# Stepwise mutation of a nanobody against an Amycolatopsis carrier domain-containing protein

The target is a carrier domain-containing protein from Amycolatopsis, possibly just one domain of it.

Target sequence: MADPGTYVDEIRRIISFALELPPERLADTTPFDDLGMTSRQRIQLLARVEVNYGVSVDLDELDRLVDIRGVAEVISEAVAAQRAGG

Starting nanobody, numbered sequentially like the target: DVQLVESGGGLVQPGGSLRLSCAYSGSTSSIAIVDWYRQAPGKERELVAGILRGRSGYADSTNYADSVKGRFTISRDSAKNTVYLQMNSLKPEDTAVYYCNALTLYSGVVDDYWGQGTQVTVSS

Predicted starting complex, target first:
Amino acid sequence: MADPGTYVDEIRRIISFALELPPERLADTTPFDDLGMTSRQRIQLLARVEVNYGVSVDLDELDRLVDIRGVAEVISEAVAAQRAGG
Amino acid sequence: DVQLVESGGGLVQPGGSLRLSCAYSGSTSSIAIVDWYRQAPGKERELVAGILRGRSGYADSTNYADSVKGRFTISRDSAKNTVYLQMNSLKPEDTAVYYCNALTLYSGVVDDYWGQGTQVTVSS
Repeated sequence: MADPGTYVDEIRRIISFALELPPERLADTTPFDDLGMTSRQRIQLLARVEVNYGVSVDLDELDRLVDIRGVAEVISEAVAAQRAGG
Repeated sequence: DVQLVESGGGLVQPGGSLRLSCAYSGSTSSIAIVDWYRQAPGKERELVAGILRGRSGYADSTNYADSVKGRFTISRDSAKNTVYLQMNSLKPEDTAVYYCNALTLYSGVVDDYWGQGTQVTVSS
């Protein structure tokens, strides 16, 4: 099982690039709403993350995708499920 | 693909109420956001209300344009594959064609789908 901390760092870099903020300014638990992200931007971010990891996230998990930690946890679970033979 | 069909529009007096329905079909598991937009003659299409899909047993996240807060309520009935817009205390300024929009996500691909619209007219 991959360390969720590994996903956190990479997701932070994706967000840092998209928002043009240094990754040092993005805490794992800063709500995306506090960063000024709209719901549409959040879905577009999730799409980039899905492509990057080669997974599809269950959209019933969207309420967990409110900060970097939440995204990392859901992605870690999706990768694990895919490796188990789906 | 997702198909959207709006209904429930009509003519109503100021202060009246209408409930719009947006029935969706097709690849409905890929729908992340359903929004209501409106467009009055000579104006740009504007967001009225949106609903972000919540997980089963949990409340959906909603948002509203300032001009409709307290008067309009968006809701979802997933068993009926329908999103509603309850419009109360209607004003002539609410006269517009109302459009349903679905934002979908599937395997890294984001798409928009639009209904054909339903006319709401608020007049004496």

Every structure and outcome here is a computed prediction, and none is measured.

## Step 1: A32->Q, S107->I

The binder's A32, in CDR1, rests against target I43, while its S107, in CDR3, hydrogen-bonds to target S56. With A32->Q and S107->I, the design ranks far worse than the start, which remains the running best. No reliable complex is predicted. Glutamine may crowd a tight spot, and isoleucine lacks serine's hydroxyl, but their effects cannot be separated.

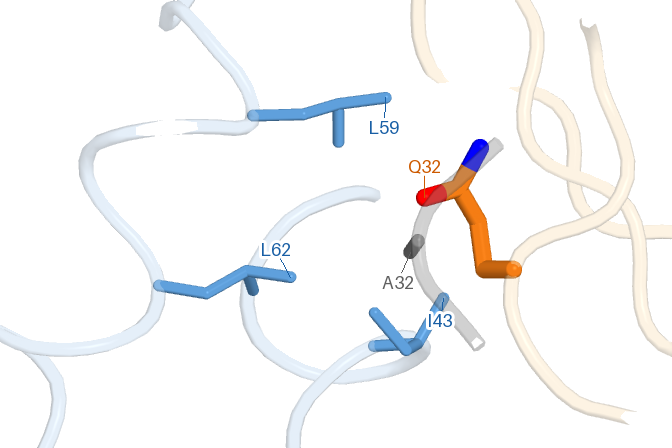
A32->Q near target I43, L59 and L62, with the old side chain gray, the new one orange and target residues blue. Here and below, any dashes link polar atoms that lie close in one sampled model; the description keeps to bonds found in a majority of the models.

## Step 2: L103->F, S107->R

L103->F enlarges a side chain lying against target R40 and I43, and S107->R replaces the serine bonded to target S56. The pair ranks better and becomes the running best. F103 keeps leucine's partners and also reaches target Q44. R107 only grazes target E50 and S56, and binder R55 stops packing against target D60. The ring's broader coverage of the helix is a plausible reason, though neither mutation is tested alone.

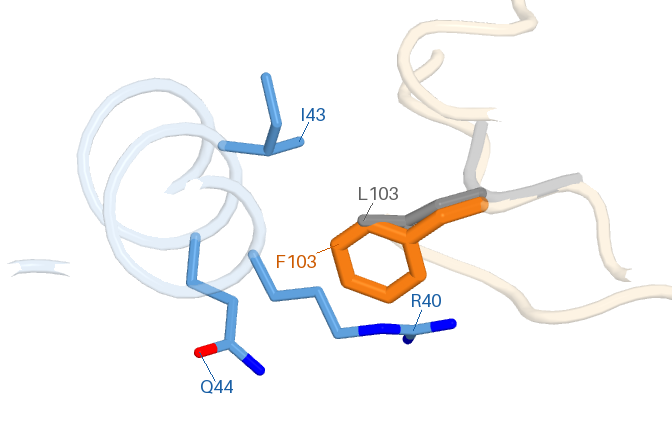
L103->F beside target R40, I43 and Q44.

## Step 3: I31->V, Y58->E, D111->S

These mutations are peripheral: binder I31 brushes target L59, Y58 brushes target D63, and D111 has no lasting contact. The variant ranks better, so all three carry forward. V31 still skims target L59, while E58 and S111 hold no steady contact. Binder L52 gains packing against target I43, and R55 loses its salt bridge to target D63. These contacts do not readily explain the gain.

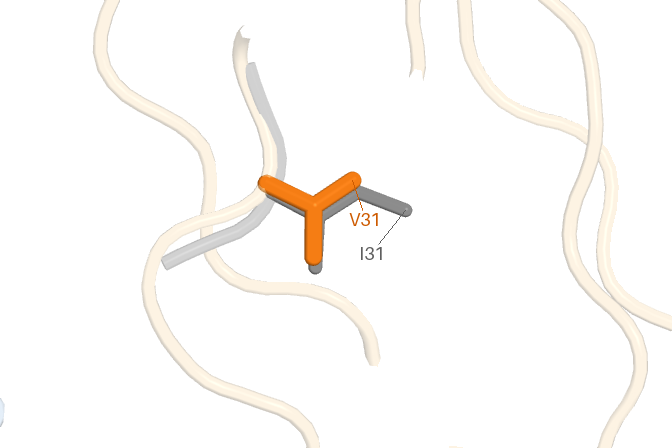
I31->V, with no target residue close enough to draw.

## Step 4: F103->L, Y106->R, R107->P

F103->L removes the ring covering target R40, I43 and Q44. Y106->R changes a residue without a steady partner, and R107->P one that grazes target E50 and S56. The result ranks far worse than the running best. L103 misses target Q44, and binder L105 trades target E50 for L59. R106 brushes target E50, and P107 lies against target S56. The smaller side chain at 103 or a proline-stiffened loop could be responsible.

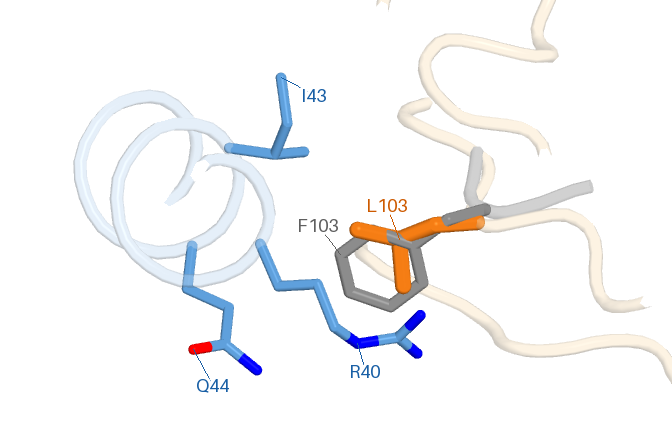
F103->L beside target R40, I43 and Q44.

## Step 5: S30->N, R55->P, F103->I

Binder S30 skims target L59, and F103 covers target R40, I43 and Q44. In CDR2, R55 makes a backbone hydrogen bond with target D60 and a salt bridge with target E61. Changing all three ranks far worse. P55, lacking both a charge and a backbone NH, merely rests on target D63. I103 keeps only target R40, which loses its salt bridge to binder D35, so the disturbance seems to spread beyond the mutated sites.

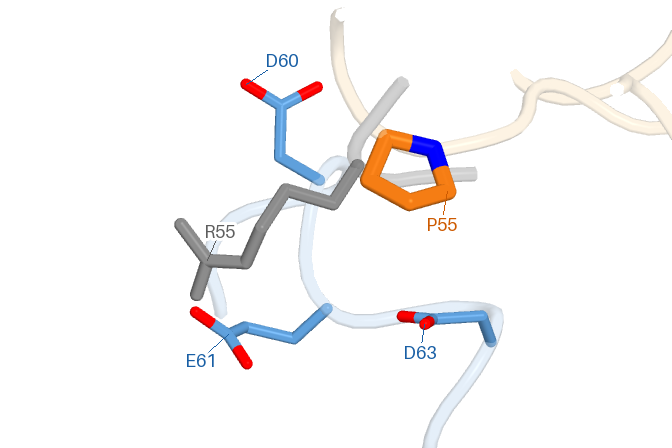
R55->P near target D60, E61 and D63.

## Step 6: R55->K, F103->D, R107->D

R55->K keeps a positive charge by target D60 and E61, while aspartates replace F103, on target R40, I43 and Q44, and the loosely engaged R107. This combination ranks far worse. K55 preserves arginine's bonds, which points suspicion at the aspartates. D107 has no stable partner. D103 forms a salt bridge with target R40 but gives up target Q44, and binder D112 loses its own bridge to that arginine. The new acid may simply compete with an existing one.

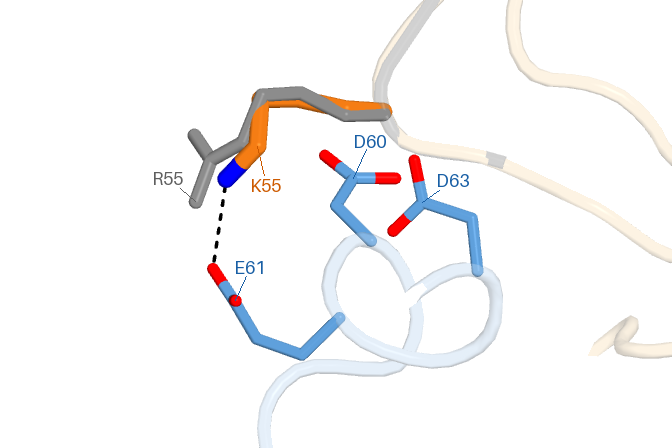
R55->K near target D60, E61 and D63.

## Step 7: L52->F, R55->H, L105->A, G108->D

In CDR2, L52 touches target S39 and I43, and R55 bonds to target D60 and E61. In CDR3, L105 nestles among target I43, L46, A47 and E50, and the G108 backbone hydrogen-bonds to that glutamate. The four mutations rank far worse, leaving no dependable pose. Crowding at 52, a weakened charge at 55, a cavity at 105 and repulsion at 108 are all possible causes.

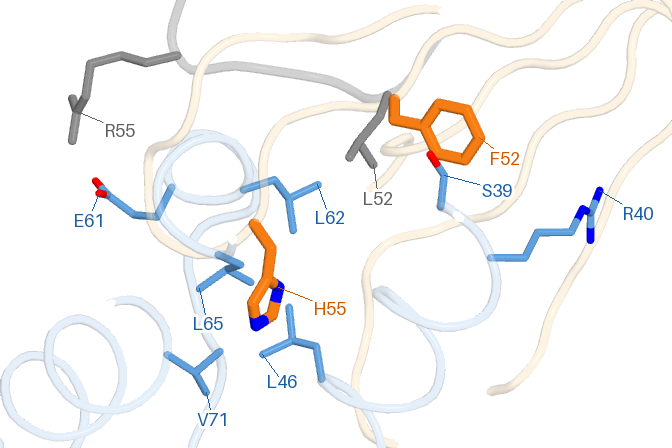
L52->F and R55->H laid onto the earlier pose, near target S39, R40, E61 and L62.

## Step 8: S29->R, A32->V, R53->L, F103->E

Binder S29 brushes target L59, and A32 touches target I43. R53 leans on target L59 and pairs with target D60, while F103 spans target R40, I43 and Q44. Against the running best, the variant ranks far worse. R29 remains marginal, V32 adds target L59, and L53 disengages. E103 forms a salt bridge with target R40 but abandons the ring's other partners, suggesting again that charge is a poor substitute for packing here.

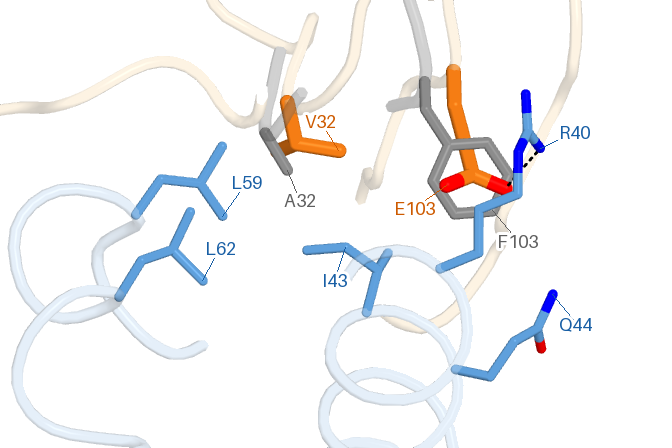
F103->E and A32->V among target R40, I43, Q44 and L59.

## Step 9: T28->I, L105->E

T28->I alters a CDR1 residue with no regular contact, and L105->E puts an acid where leucine meets target I43, L46, A47 and E50. The design ranks worse and is set aside. E105 keeps the three nonpolar partners but sits near the like charge of target E50, and binder L52 slips off target I43. Repulsion might contribute in this setting, although the glutamate's own effect is not isolated.

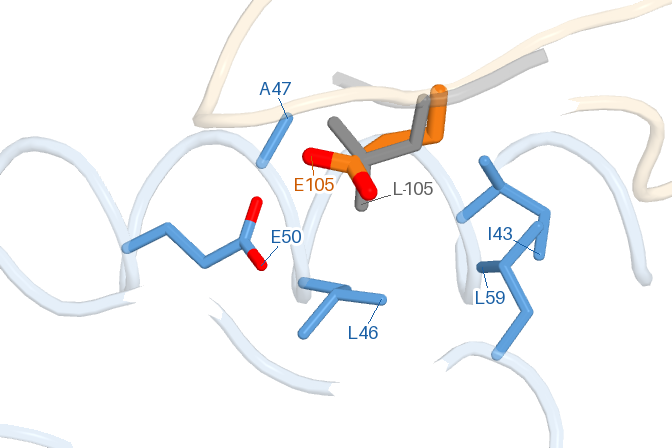
L105->E among target I43, L46, A47 and E50.

## Step 10: S29->G, A32->R, A59->G, F103->Y

Glycines replace binder S29, which skims target L59, and A59, which rests on target D63. A32->R adds bulk against target I43, and F103->Y adds a hydroxyl to the ring over target R40, I43 and Q44. Together they rank far worse, and the binder cannot be placed with confidence. As in step 1, a long side chain at 32 may not fit.

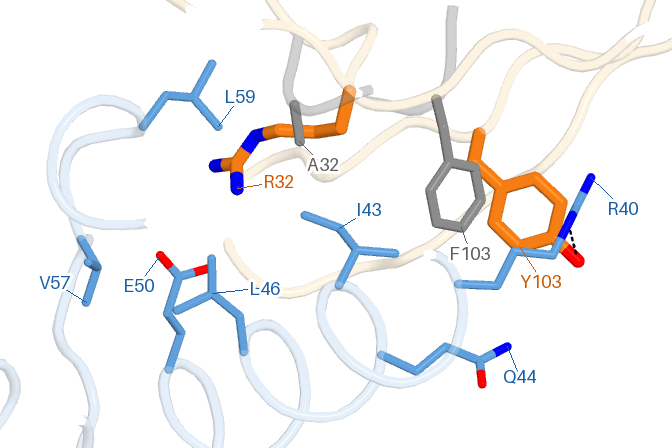
A32->R and F103->Y near target R40, I43, Q44 and L59.

## Step 11: D35->F, L52->F

Binder D35 forms a salt bridge with target R40, and L52 sits against target S39 and I43. Turning both into phenylalanine ranks far worse. No trustworthy pose emerges, but a ring cannot balance arginine's charge as aspartate does, and the added bulk may hold the surfaces apart.

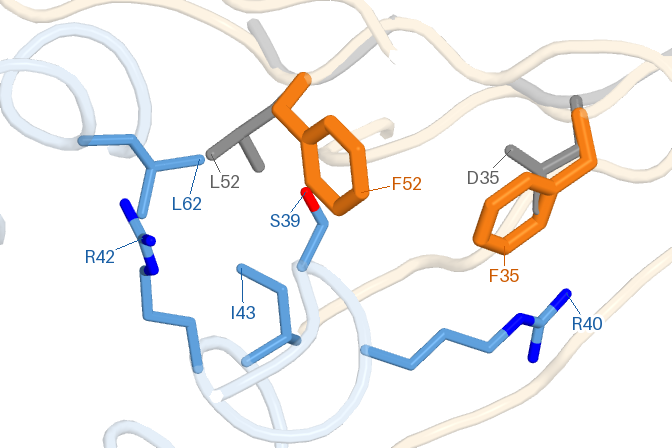
L52->F and D35->F laid onto the earlier pose, near target S39, R40 and I43.

## Step 12: S29->R, L105->F, G108->P

S29->R changes a glancing contact with target L59. L105->F enlarges the residue among target I43, L46, A47 and E50, and G108->P replaces the glycine bonded to target E50. This set ranks far worse, with no convincing complex. Proline may distort the loop and break the backbone bond, or the ring may be too large.

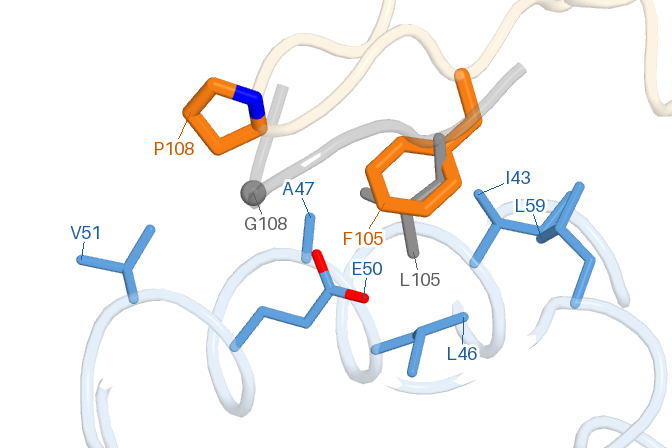
L105->F and G108->P near target I43, L46, A47 and E50.

## Step 13: S29->R, R53->L, L105->E, V109->H

Binder S29 grazes target L59, and R53 engages target L59 and D60. L105 lies among target I43, L46, A47 and E50, while V109 has no steady partner. The variant ranks better and takes over as the running best.

R29 still grazes target L59, L53 loses contact, and H109 brushes target A47. E105 keeps the nonpolar contacts, again close to target E50. Binder A32 and R55 now pack against target L59, R55 releases target E61, and L52 shifts from target I43 to L62. This repacking may outweigh any repulsion. Three of these mutations appeared in losing variants, so their effects seem to depend on their companions.

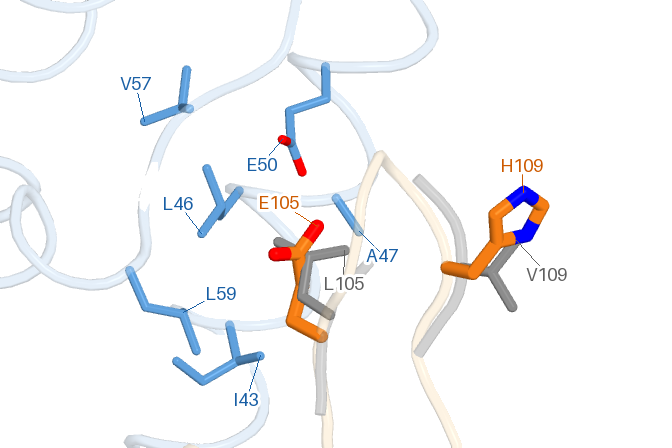
L105->E and V109->H near target I43, L46, A47 and E50.

## Step 14: S56->G, E105->L, R107->N, G108->S

Binder S56 lightly touches target D60, and R107 skims target E50 and S56. E105->L removes the acid beside target E50, and G108->S adds a side chain where the backbone bonds to that same glutamate. The outcome is a far worse rank. G56 stays marginal and N107 disengages, yet L105 adds target L59 and S108 gains a further hydrogen bond to target E50. The contacts leave this drop unexplained.

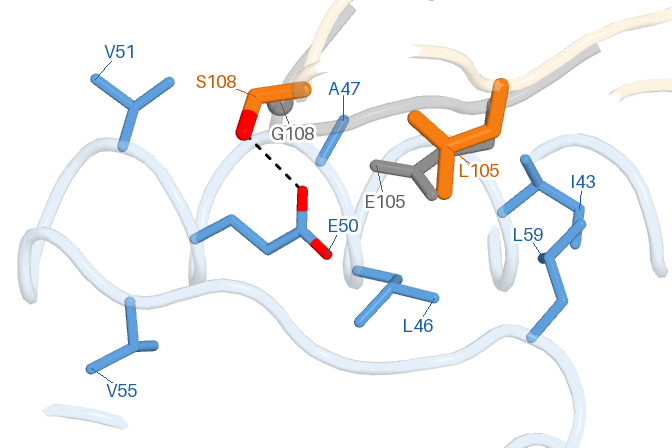
E105->L and G108->S near target I43, L46, E50 and L59.

## Step 15: R29->K, A32->E, D35->F, F103->Y

Binder R29 brushes target L59, A32 fits against target I43 and L59, D35 pairs with target R40, and F103 covers target R40, I43 and Q44. With all four mutated, the design ranks far worse and has no reliable pose. Likely liabilities are a charge facing nonpolar residues at 32 and the missing acid at 35.

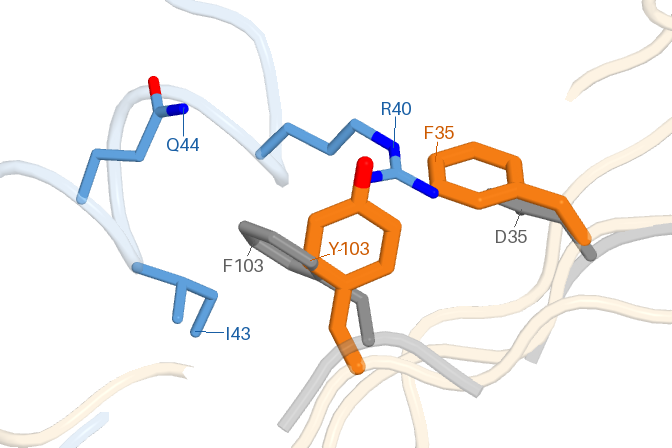
F103->Y and D35->F laid onto the earlier pose, beside target R40, I43 and Q44.

## Step 16: R55->L, V110->M

R55->L removes an arginine that rests on target L59 and forms a salt bridge with target D60. V110->M lengthens a residue skimming target I43, Q44 and A47. The pair ranks far worse. The binder docks differently, with L55 on target R40 and M110 on target L46, A47 and L59. Losing a charged anchor while adding nonpolar surface may encourage the shift.

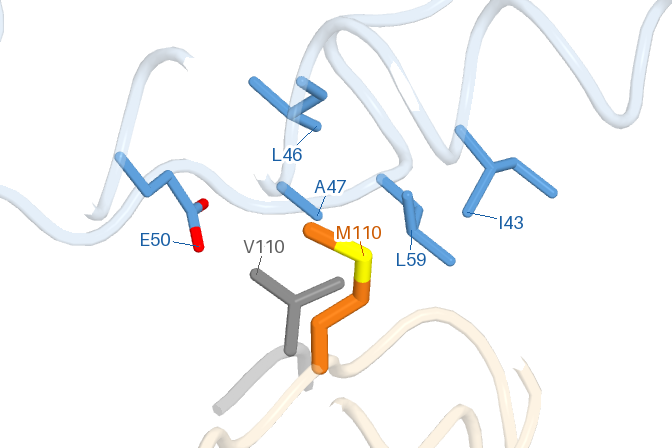
V110->M near target L46, A47 and L59, with the old binder laid onto the new pose.

## Step 17: D35->E, E105->D, D112->N

Binder D35 and D112 both form salt bridges with target R40, while E105 lies along target I43, L46 and A47. Lengthening the first, neutralizing the second and shortening the third ranks far worse. No confident placement results, which suggests that at least one site is sensitive to exact length or charge.

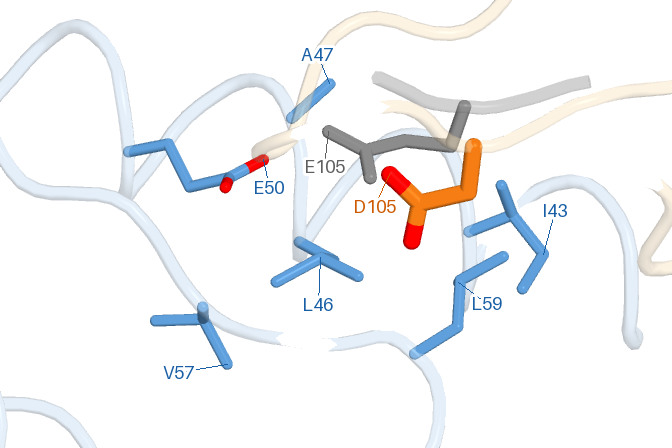
E105->D laid onto the earlier pose, near target I43, L46, A47 and E50.

## Step 18: S30->A, E105->D, V110->L, D112->N

Binder S30 grazes target L59, and V110 grazes target I43, Q44 and A47. E105 rests on target I43, L46 and A47, and D112 pairs with target R40. The variant ranks far worse and adopts another pose. A30 disengages, D105 scarcely reaches target I43, L110 settles on target I43 and L46, and N112 only brushes target V51. The shorter side chain at 105 and the lost charge at 112, both shared with step 17, are reasonable suspects.

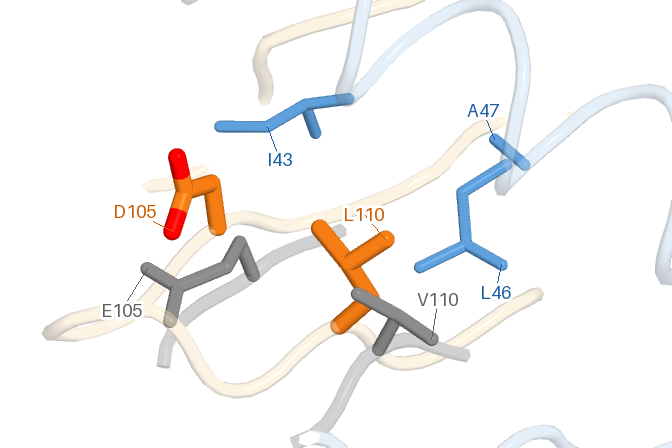
E105->D and V110->L near target I43, L46 and A47, with the old binder laid onto the new pose.

## The final design

The overall best comes from step 13. It carries S29->R, I31->V, R53->L, Y58->E, L103->F, L105->E, S107->R, V109->H and D111->S. It ranks far better than the start, and its interface is predicted with confidence.

Final sequence: DVQLVESGGGLVQPGGSLRLSCAYSGSTRSVAIVDWYRQAPGKERELVAGILLGRSGEADSTNYADSVKGRFTISRDSAKNTVYLQMNSLKPEDTAVYYCNAFTEYRGHVSDYWGQGTQVTVSS

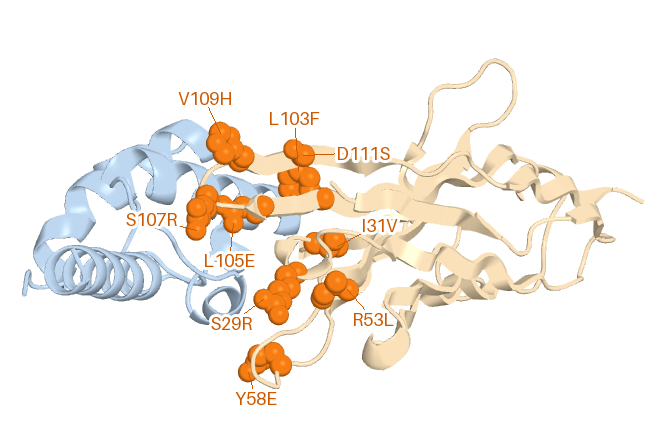
The final complex, with the target pale blue, the binder pale orange and side chains that differ from the start as orange spheres.

## What this target wants from a binder

The predictions favor surrounding target R40 with the binder's acids D35 and D112 and a hydrogen bond from N101. Next to these, they favor covering target I43 with a small A32, a nonpolar I33 and an aromatic F103 that also reaches target Q44.

Binder position 105 appears to need enough length to lie along target I43, L46 and A47, which leucine or glutamate supplies depending on context. The best designs also keep G108 for its backbone bond to target E50, L52 against target S39, and a positive R55 by the acidic stretch around target D60.

The predictions disfavor variants with long side chains at 32, phenylalanine at 52, proline at 55, 107 or 108, or replacements for D35, F103 or D112. Each of these came with other mutations, so the warnings apply most firmly to the combinations tried.